The target is a bacterial acylphosphatase: MSIARRIVVRGRVQGVYFREGMRAEADRLGVSGWMRNLADGSVEAFLQGKPQAVEGLLEWAHRGPPMARVDGVQVKESHPDPGIEGFNRLPST

The starting binder is a nanobody (VHH): QVQLVESGGGLVQAGGSLRLSCGASGTTVSKYAMGWYRQASGKQRELVASIFPLGGTNYADSVKGRFTISRDNAKNTVYLQMNSLKPEDTAVYYCKALDLYSSASPEYWGQGTQVTVSS

Residues are numbered sequentially along each chain, not by an antibody scheme. The site combines a helical surface, including target Glu55, Leu58, Glu59 and His62, with strands carrying Arg5, Arg10 and Asp71 to Val75. The binder's CDR2 loop meets the helical part, and CDR3 spans both parts. All structures and effects on binding here are computed rather than measured.

Q: What happens to predicted affinity when Tyr101Asn is introduced into the binder?

A: It holds about steady. In CDR3, Tyr101 hydrogen-bonds to target Glu55 and rests against Glu55, Leu58 and Val75. The smaller asparagine only grazes target Arg5 and Val75, and the contacts do not explain why that loss is tolerated. The starting sequence remains the working design.

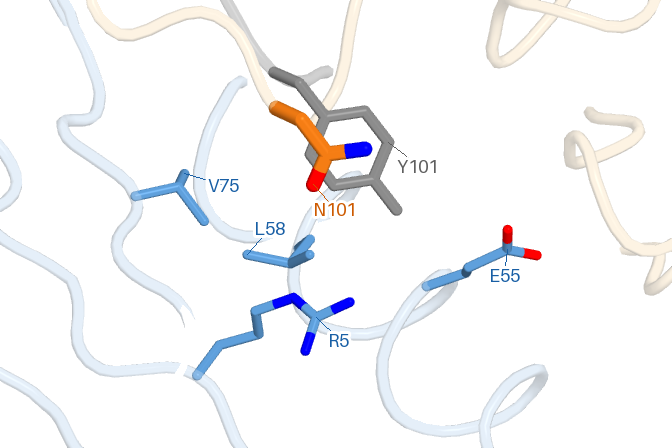
Tyr101Asn, with the old side chain in gray, the new one in orange, and target Arg5, Glu55, Leu58 and Val75 in blue. In every panel, a dashed line is a polar contact in that particular model; only those that persist from model to model count as bonds in the text.

Q: Would the Pro53His variant be expected to bind better or worse than the working design?

A: Worse. Pro53 in CDR2 lies against target Glu55, whereas the histidine variant cannot be placed reliably on the target. Proline restricts the backbone, so it may hold this loop in a useful shape. It stays.

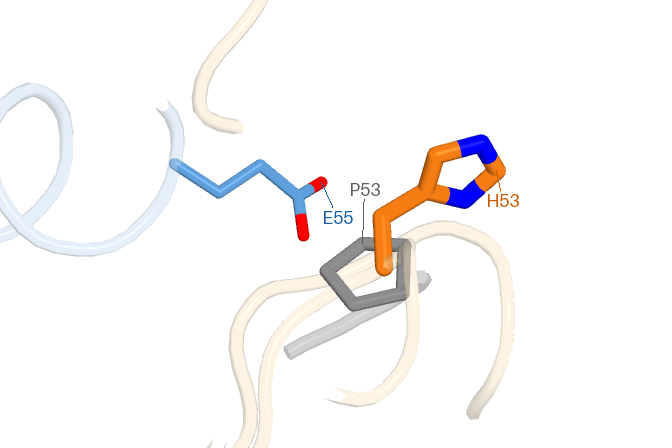
Pro53His beside target Glu55.

Q: Is predicted binding preserved in the Leu100Lys variant?

A: No, it is greatly reduced. Leu100 in CDR3 nestles among target Glu55, Leu58, Glu59 and His62, and its backbone hydrogen-bonds to His62. With lysine, no dependable pose emerges. Despite the nearby glutamates, this spot seems to suit a compact nonpolar side chain, so leucine remains.

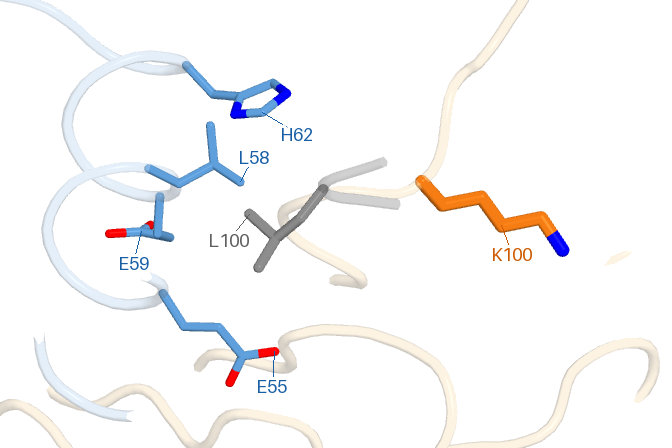
Leu100Lys laid onto the earlier design's pose, with target Glu55, Leu58, Glu59 and His62.

Q: Does Asn58Gln do anything to modelled binding?

A: Not really, it is about neutral. Asn58 in CDR2 brushes target Arg28, and the longer glutamine brushes Leu29 and Glu59 instead. Neither amide engages the target closely, which probably explains the indifference. The substitution is not carried forward.

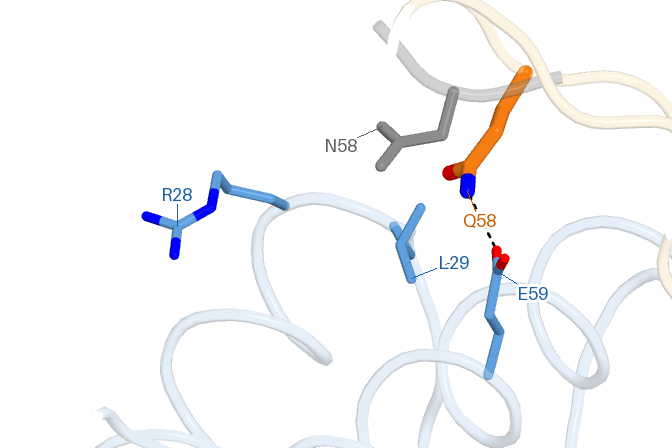
Asn58Gln with target Arg28, Leu29 and Glu59.

Q: Does Ser102Arg leave predicted binding unchanged?

A: No, it goes up. Ser102 in CDR3 only skims target Val73, and arginine makes similarly faint contact with His62 and Val73. The larger changes are nearby. Binder Ser103 gains a hydrogen bond to target Arg10 and a backbone-to-backbone bond with Val73, while binder Ser105 gives up its bonds to target His62 and the Val73 backbone. Binder Lys96 also comes near the like-charged target Arg63.

The benefit may therefore be indirect, arising from how the loop settles against the strand. Ser102Arg joins the working design.

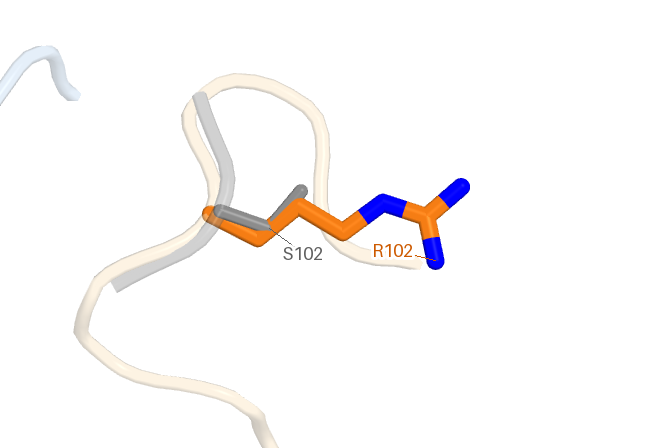
Ser102Arg, with no target residue close enough to be drawn.

Q: What happens to computed affinity when Ser103Glu is introduced?

A: It rises. In CDR3, Ser103 hydrogen-bonds to target Arg10 and leans on Gln74. Glutamate turns the Arg10 contact into a salt bridge, lies along target Gly72, Val73 and Gln74, and retains the backbone bond with Val73. Its negative charge and longer reach appear well matched to these strands. The working design now carries Ser102Arg+Ser103Glu.

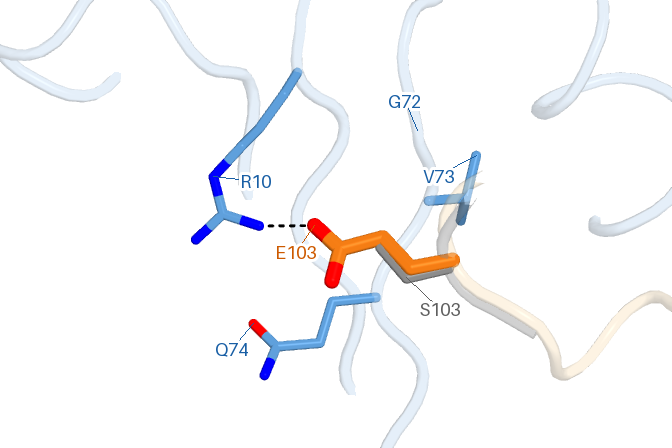
Ser103Glu with target Arg10, Gly72, Val73 and Gln74.

Q: Would the Glu103Pro variant be expected to bind better or worse than the working design?

A: Far worse. Proline keeps the backbone bond with target Val73 but loses the salt bridge to Arg10 and the packing along Gly72 to Gln74. This suggests that the side chain contributes much that backbone pairing alone cannot supply. Glu103 is retained.

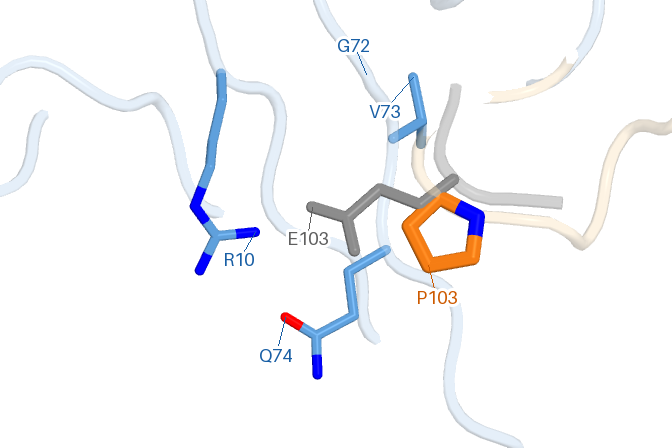
Glu103Pro with target Arg10, Gly72, Val73 and Gln74.

Q: Is modelled binding preserved in the Leu54Tyr variant?

A: No, it drops sharply. Leu54 in CDR2 sits against target Pro51 and Glu55, with a hydrogen bond from its backbone to Glu55. The tyrosine variant has no trustworthy placement. Its large, rigid ring may not fit where leucine does, and Leu54 stays.

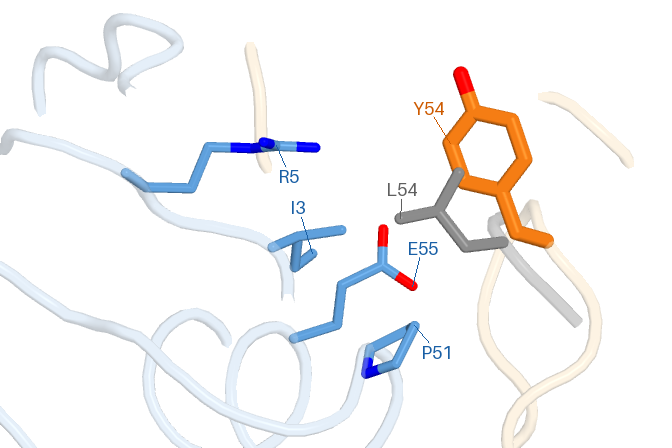
Leu54Tyr laid onto the earlier design's pose, with target Ile3, Arg5, Pro51 and Glu55.

Q: Does Leu100Tyr do anything to predicted binding?

A: Yes, it weakens it greatly. In the working design, Leu100 fits against target Glu55, Leu58 and Glu59, with its backbone bonded to His62. With tyrosine, the arrangement of the complex is uncertain. Taken with the lysine step, this suggests that the position is sensitive to both shape and polarity. Leucine is kept.

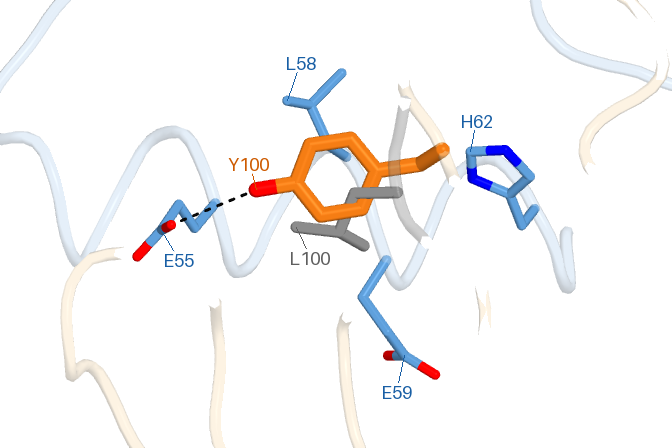
Leu100Tyr with target Glu55, Leu58, Glu59 and His62.

Q: Does Pro53Val leave computed binding unchanged?

A: No, it goes down a long way. Pro53 now makes only light contact with target Glu55. Valine, which has the backbone NH that proline lacks, forms a backbone hydrogen bond to Glu55, but binder Ser50 loses its bond to target Glu59. A shift in CDR2 may cost more than the new bond returns, and valine is not adopted.

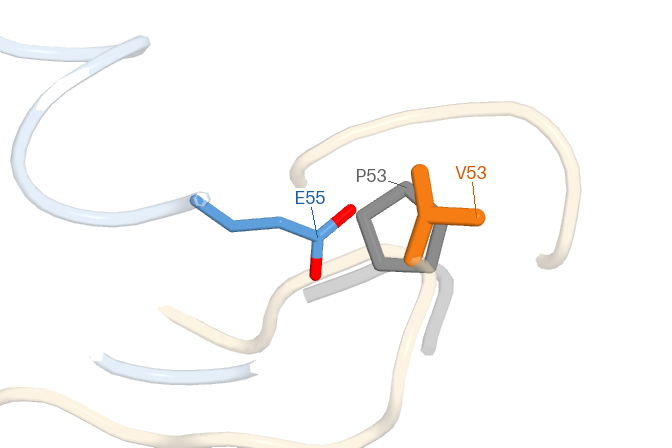
Pro53Val beside target Glu55.

Q: What happens to predicted affinity when Tyr101Ser is introduced?

A: It falls steeply. Tyr101 still bonds to target Glu55 and lies against Leu58 and Val75, while the serine variant yields no reliable pose. Serine is probably too short to span those residues. Size cannot be the whole explanation, however, since asparagine is tolerated in the starting sequence, before the changes at binder positions 102 and 103. Tyrosine stays.

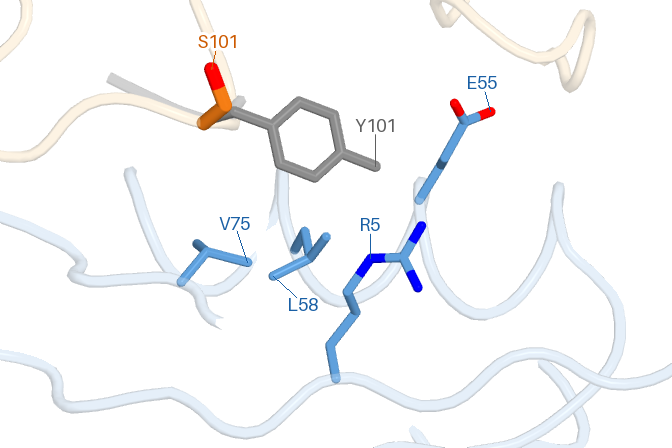
Tyr101Ser with target Arg5, Glu55, Leu58 and Val75.

Q: Would the Tyr101Arg variant be expected to bind better or worse than the working design?

A: Much worse. Arginine could in principle replace tyrosine's hydrogen bond to target Glu55 with a salt bridge, but no convincing complex is found. A flexible, charged chain may be a poor substitute for a ring against target Leu58 and Val75, especially with Arg5 nearby. The working design is unchanged.

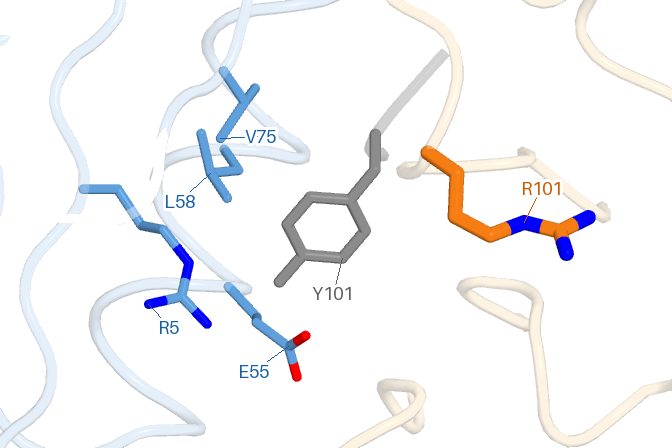
Tyr101Arg laid onto the earlier design's pose, with target Arg5, Glu55, Leu58 and Val75.

Q: Is predicted binding preserved in the Gly56Tyr variant?

A: No, it is much reduced. Gly56 in CDR2 scarcely reaches target Gln52. Tyrosine adds packing against target Leu29 and Gln52, and binder Pro53 settles onto Glu55, but the bond from binder Ser50 to target Glu59 disappears. The loop may need glycine's small size or backbone freedom more than it needs extra contact. Glycine remains.

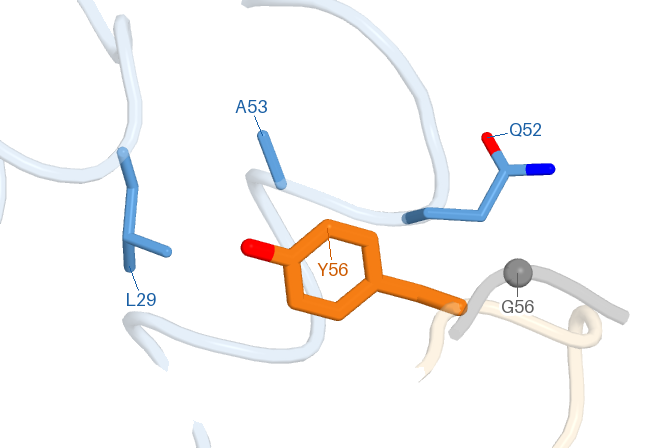
Gly56Tyr with target Leu29, Gln52 and Ala53.

Q: Does Pro53Arg do anything to modelled binding?

A: Yes, it weakens it. Like proline, arginine merely grazes target Glu55, and no salt bridge forms despite the opposite charges. The substitution presumably gives up proline's backbone restraint for little in return, and it is set aside.

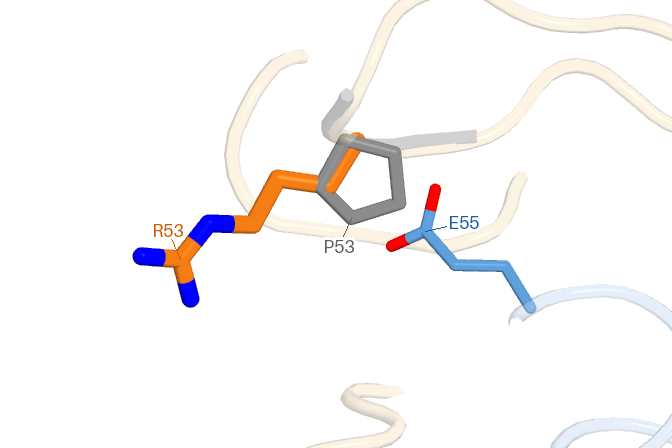
Pro53Arg beside target Glu55.

Q: Does Tyr101Phe leave predicted binding unchanged?

A: No, it goes down sharply. Removing the hydroxyl removes the hydrogen bond to target Glu55. The ring still meets Glu55 and Leu58, but lies against target Arg5 in place of Val75. Binder Glu103 also loses its packing on target Gly72 and its backbone bond with Val73, although the backbone of binder Leu54 gains a bond to target Gln52.

In this version of CDR3, the hydroxyl may help position both the ring and the loop beyond it. Tyr101 is kept.

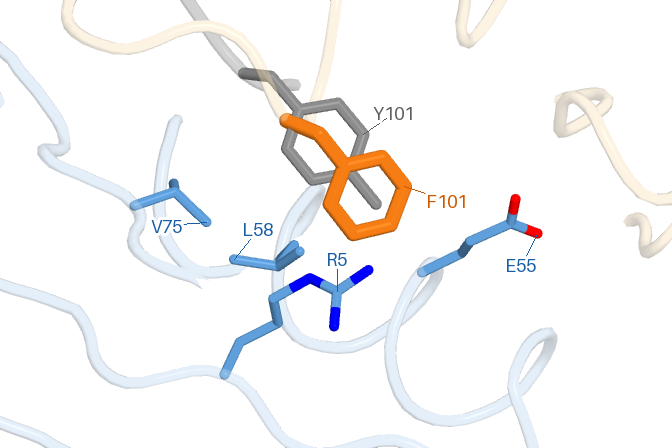
Tyr101Phe with target Arg5, Glu55, Leu58 and Val75.

Q: What happens to computed affinity when Pro53Gly is introduced?

A: It falls. Glycine, like proline, has only marginal contact with target Glu55, but neighbouring binder Leu54 loses its backbone bond to that residue. A new hydrogen bond from binder Tyr37 to target Arg63 apparently does not compensate. This step again fits a loop-shaping role for Pro53, which stays.

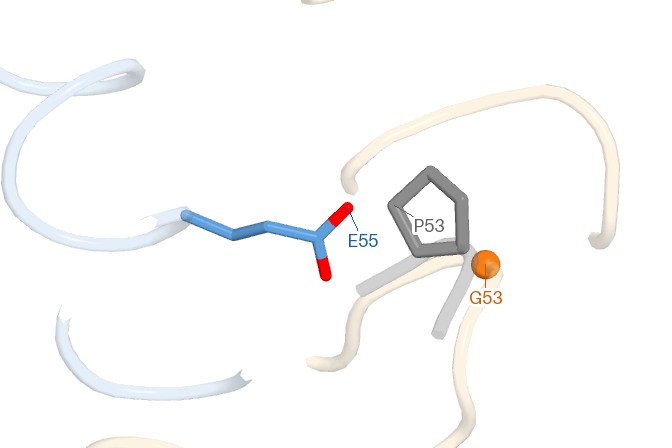
Pro53Gly beside target Glu55.

Q: Would the Phe52Leu variant be expected to bind better or worse than the working design?

A: Far worse. Phe52 in CDR2 covers target Gln52, Glu55, Gly56 and Glu59, whereas leucine reaches only the glutamates. Binder Pro53 gains packing on target Glu55, and binder Leu54 gains packing and a backbone bond with Gln52. In CDR3, however, Tyr101 loses target Val75, and Glu103 loses its Gly72 contact and its backbone bond with Val73.

The broad ring may seat the binder so that both loops can engage together. Phenylalanine remains.

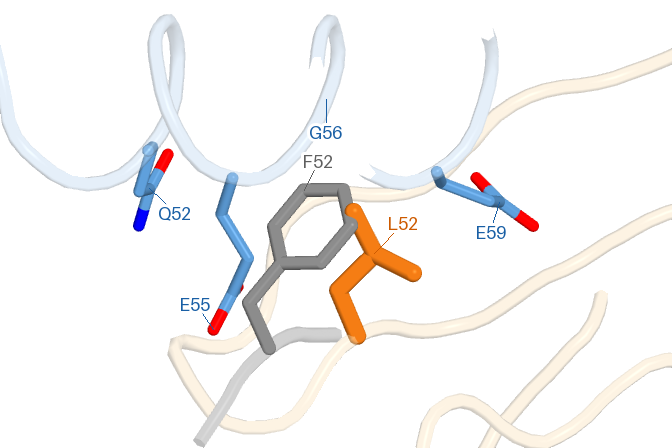
Phe52Leu with target Gln52, Glu55, Gly56 and Glu59.

Q: Is modelled binding preserved in the Leu98Phe variant?

A: No, it is greatly reduced. Leu98 in CDR3 rests on target Glu59 and His62. Phenylalanine keeps only the His62 contact, and binder Ser50 loses its hydrogen bond to Glu59. The bulkier ring probably disturbs the fit around that glutamate, and it is not carried forward.

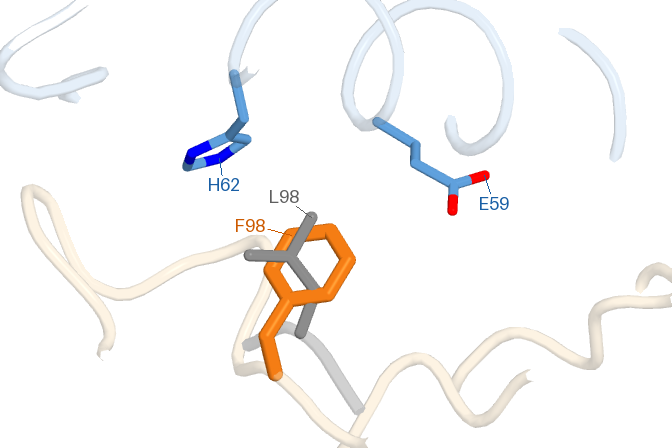
Leu98Phe with target Glu59 and His62.

Q: Does Arg102Glu do anything to predicted binding?

A: Yes, it weakens it greatly. Arg102 only brushes target His62 and Val73, and glutamate makes no lasting contact with the target. So small a change in contacts does not explain so large an effect. One possibility is that a negative charge next to binder Glu103 unsettles the loop. Arg102 stays.

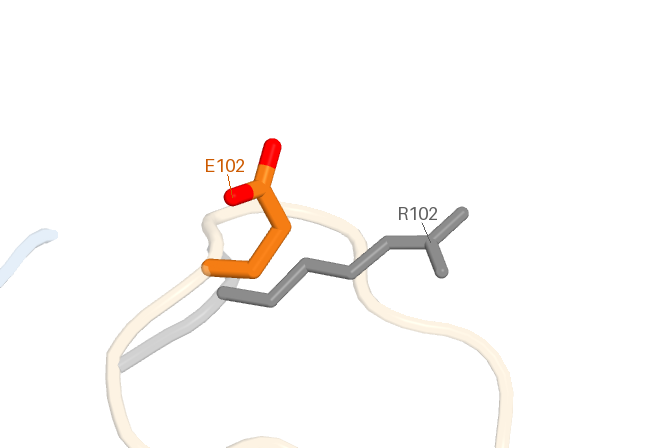
Arg102Glu, with no target residue close enough to be drawn.

The best design overall carries Ser102Arg+Ser103Glu. Its interface is modelled with confidence, and it is predicted to bind far better than the starting nanobody.

Its sequence is: QVQLVESGGGLVQAGGSLRLSCGASGTTVSKYAMGWYRQASGKQRELVASIFPLGGTNYADSVKGRFTISRDNAKNTVYLQMNSLKPEDTAVYYCKALDLYREASPEYWGQGTQVTVSS

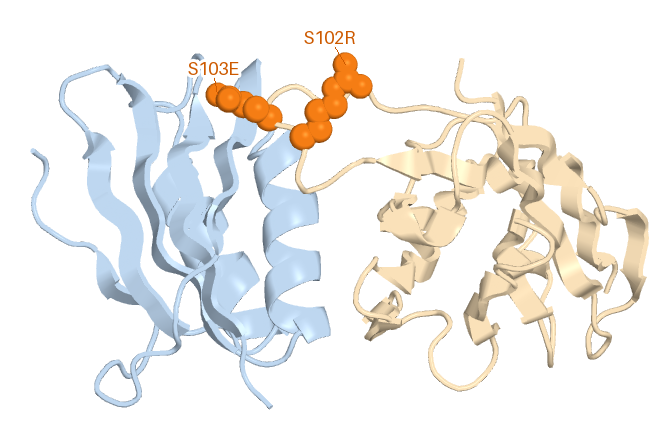
The whole final complex, with the target in pale blue, the binder in pale orange and the side chains changed by Ser102Arg+Ser103Glu as orange spheres.

Against the target's helical surface, the predictions favor closely fitted nonpolar side chains: an aromatic ring at binder position 52 and leucines at 54, 98 and 100. Hydrogen bonds accompany this packing, from binder Ser50 to target Glu59, from the Leu54 backbone to target Glu55, and from the Leu100 backbone to target His62. Binder Pro53 and Gly56 are preferred despite little direct contact, probably because they shape CDR2.

Toward the strands, the predictions favor glutamate at binder position 103, pairing with target Arg10 while its backbone bonds to Val73, and arginine at 102, whose contribution seems indirect. With those in place, position 101 does best as tyrosine, offering a ring to target Leu58 and Val75 and a hydroxyl to Glu55.

They disfavor aromatic replacements for the binder's interface leucines, a smaller side chain at 52, replacement of Pro53, bulk at 56, negative charge at 102 and proline at 103. They also disfavor positive charges at 53, 100 and 101, even though the target's glutamates lie close by.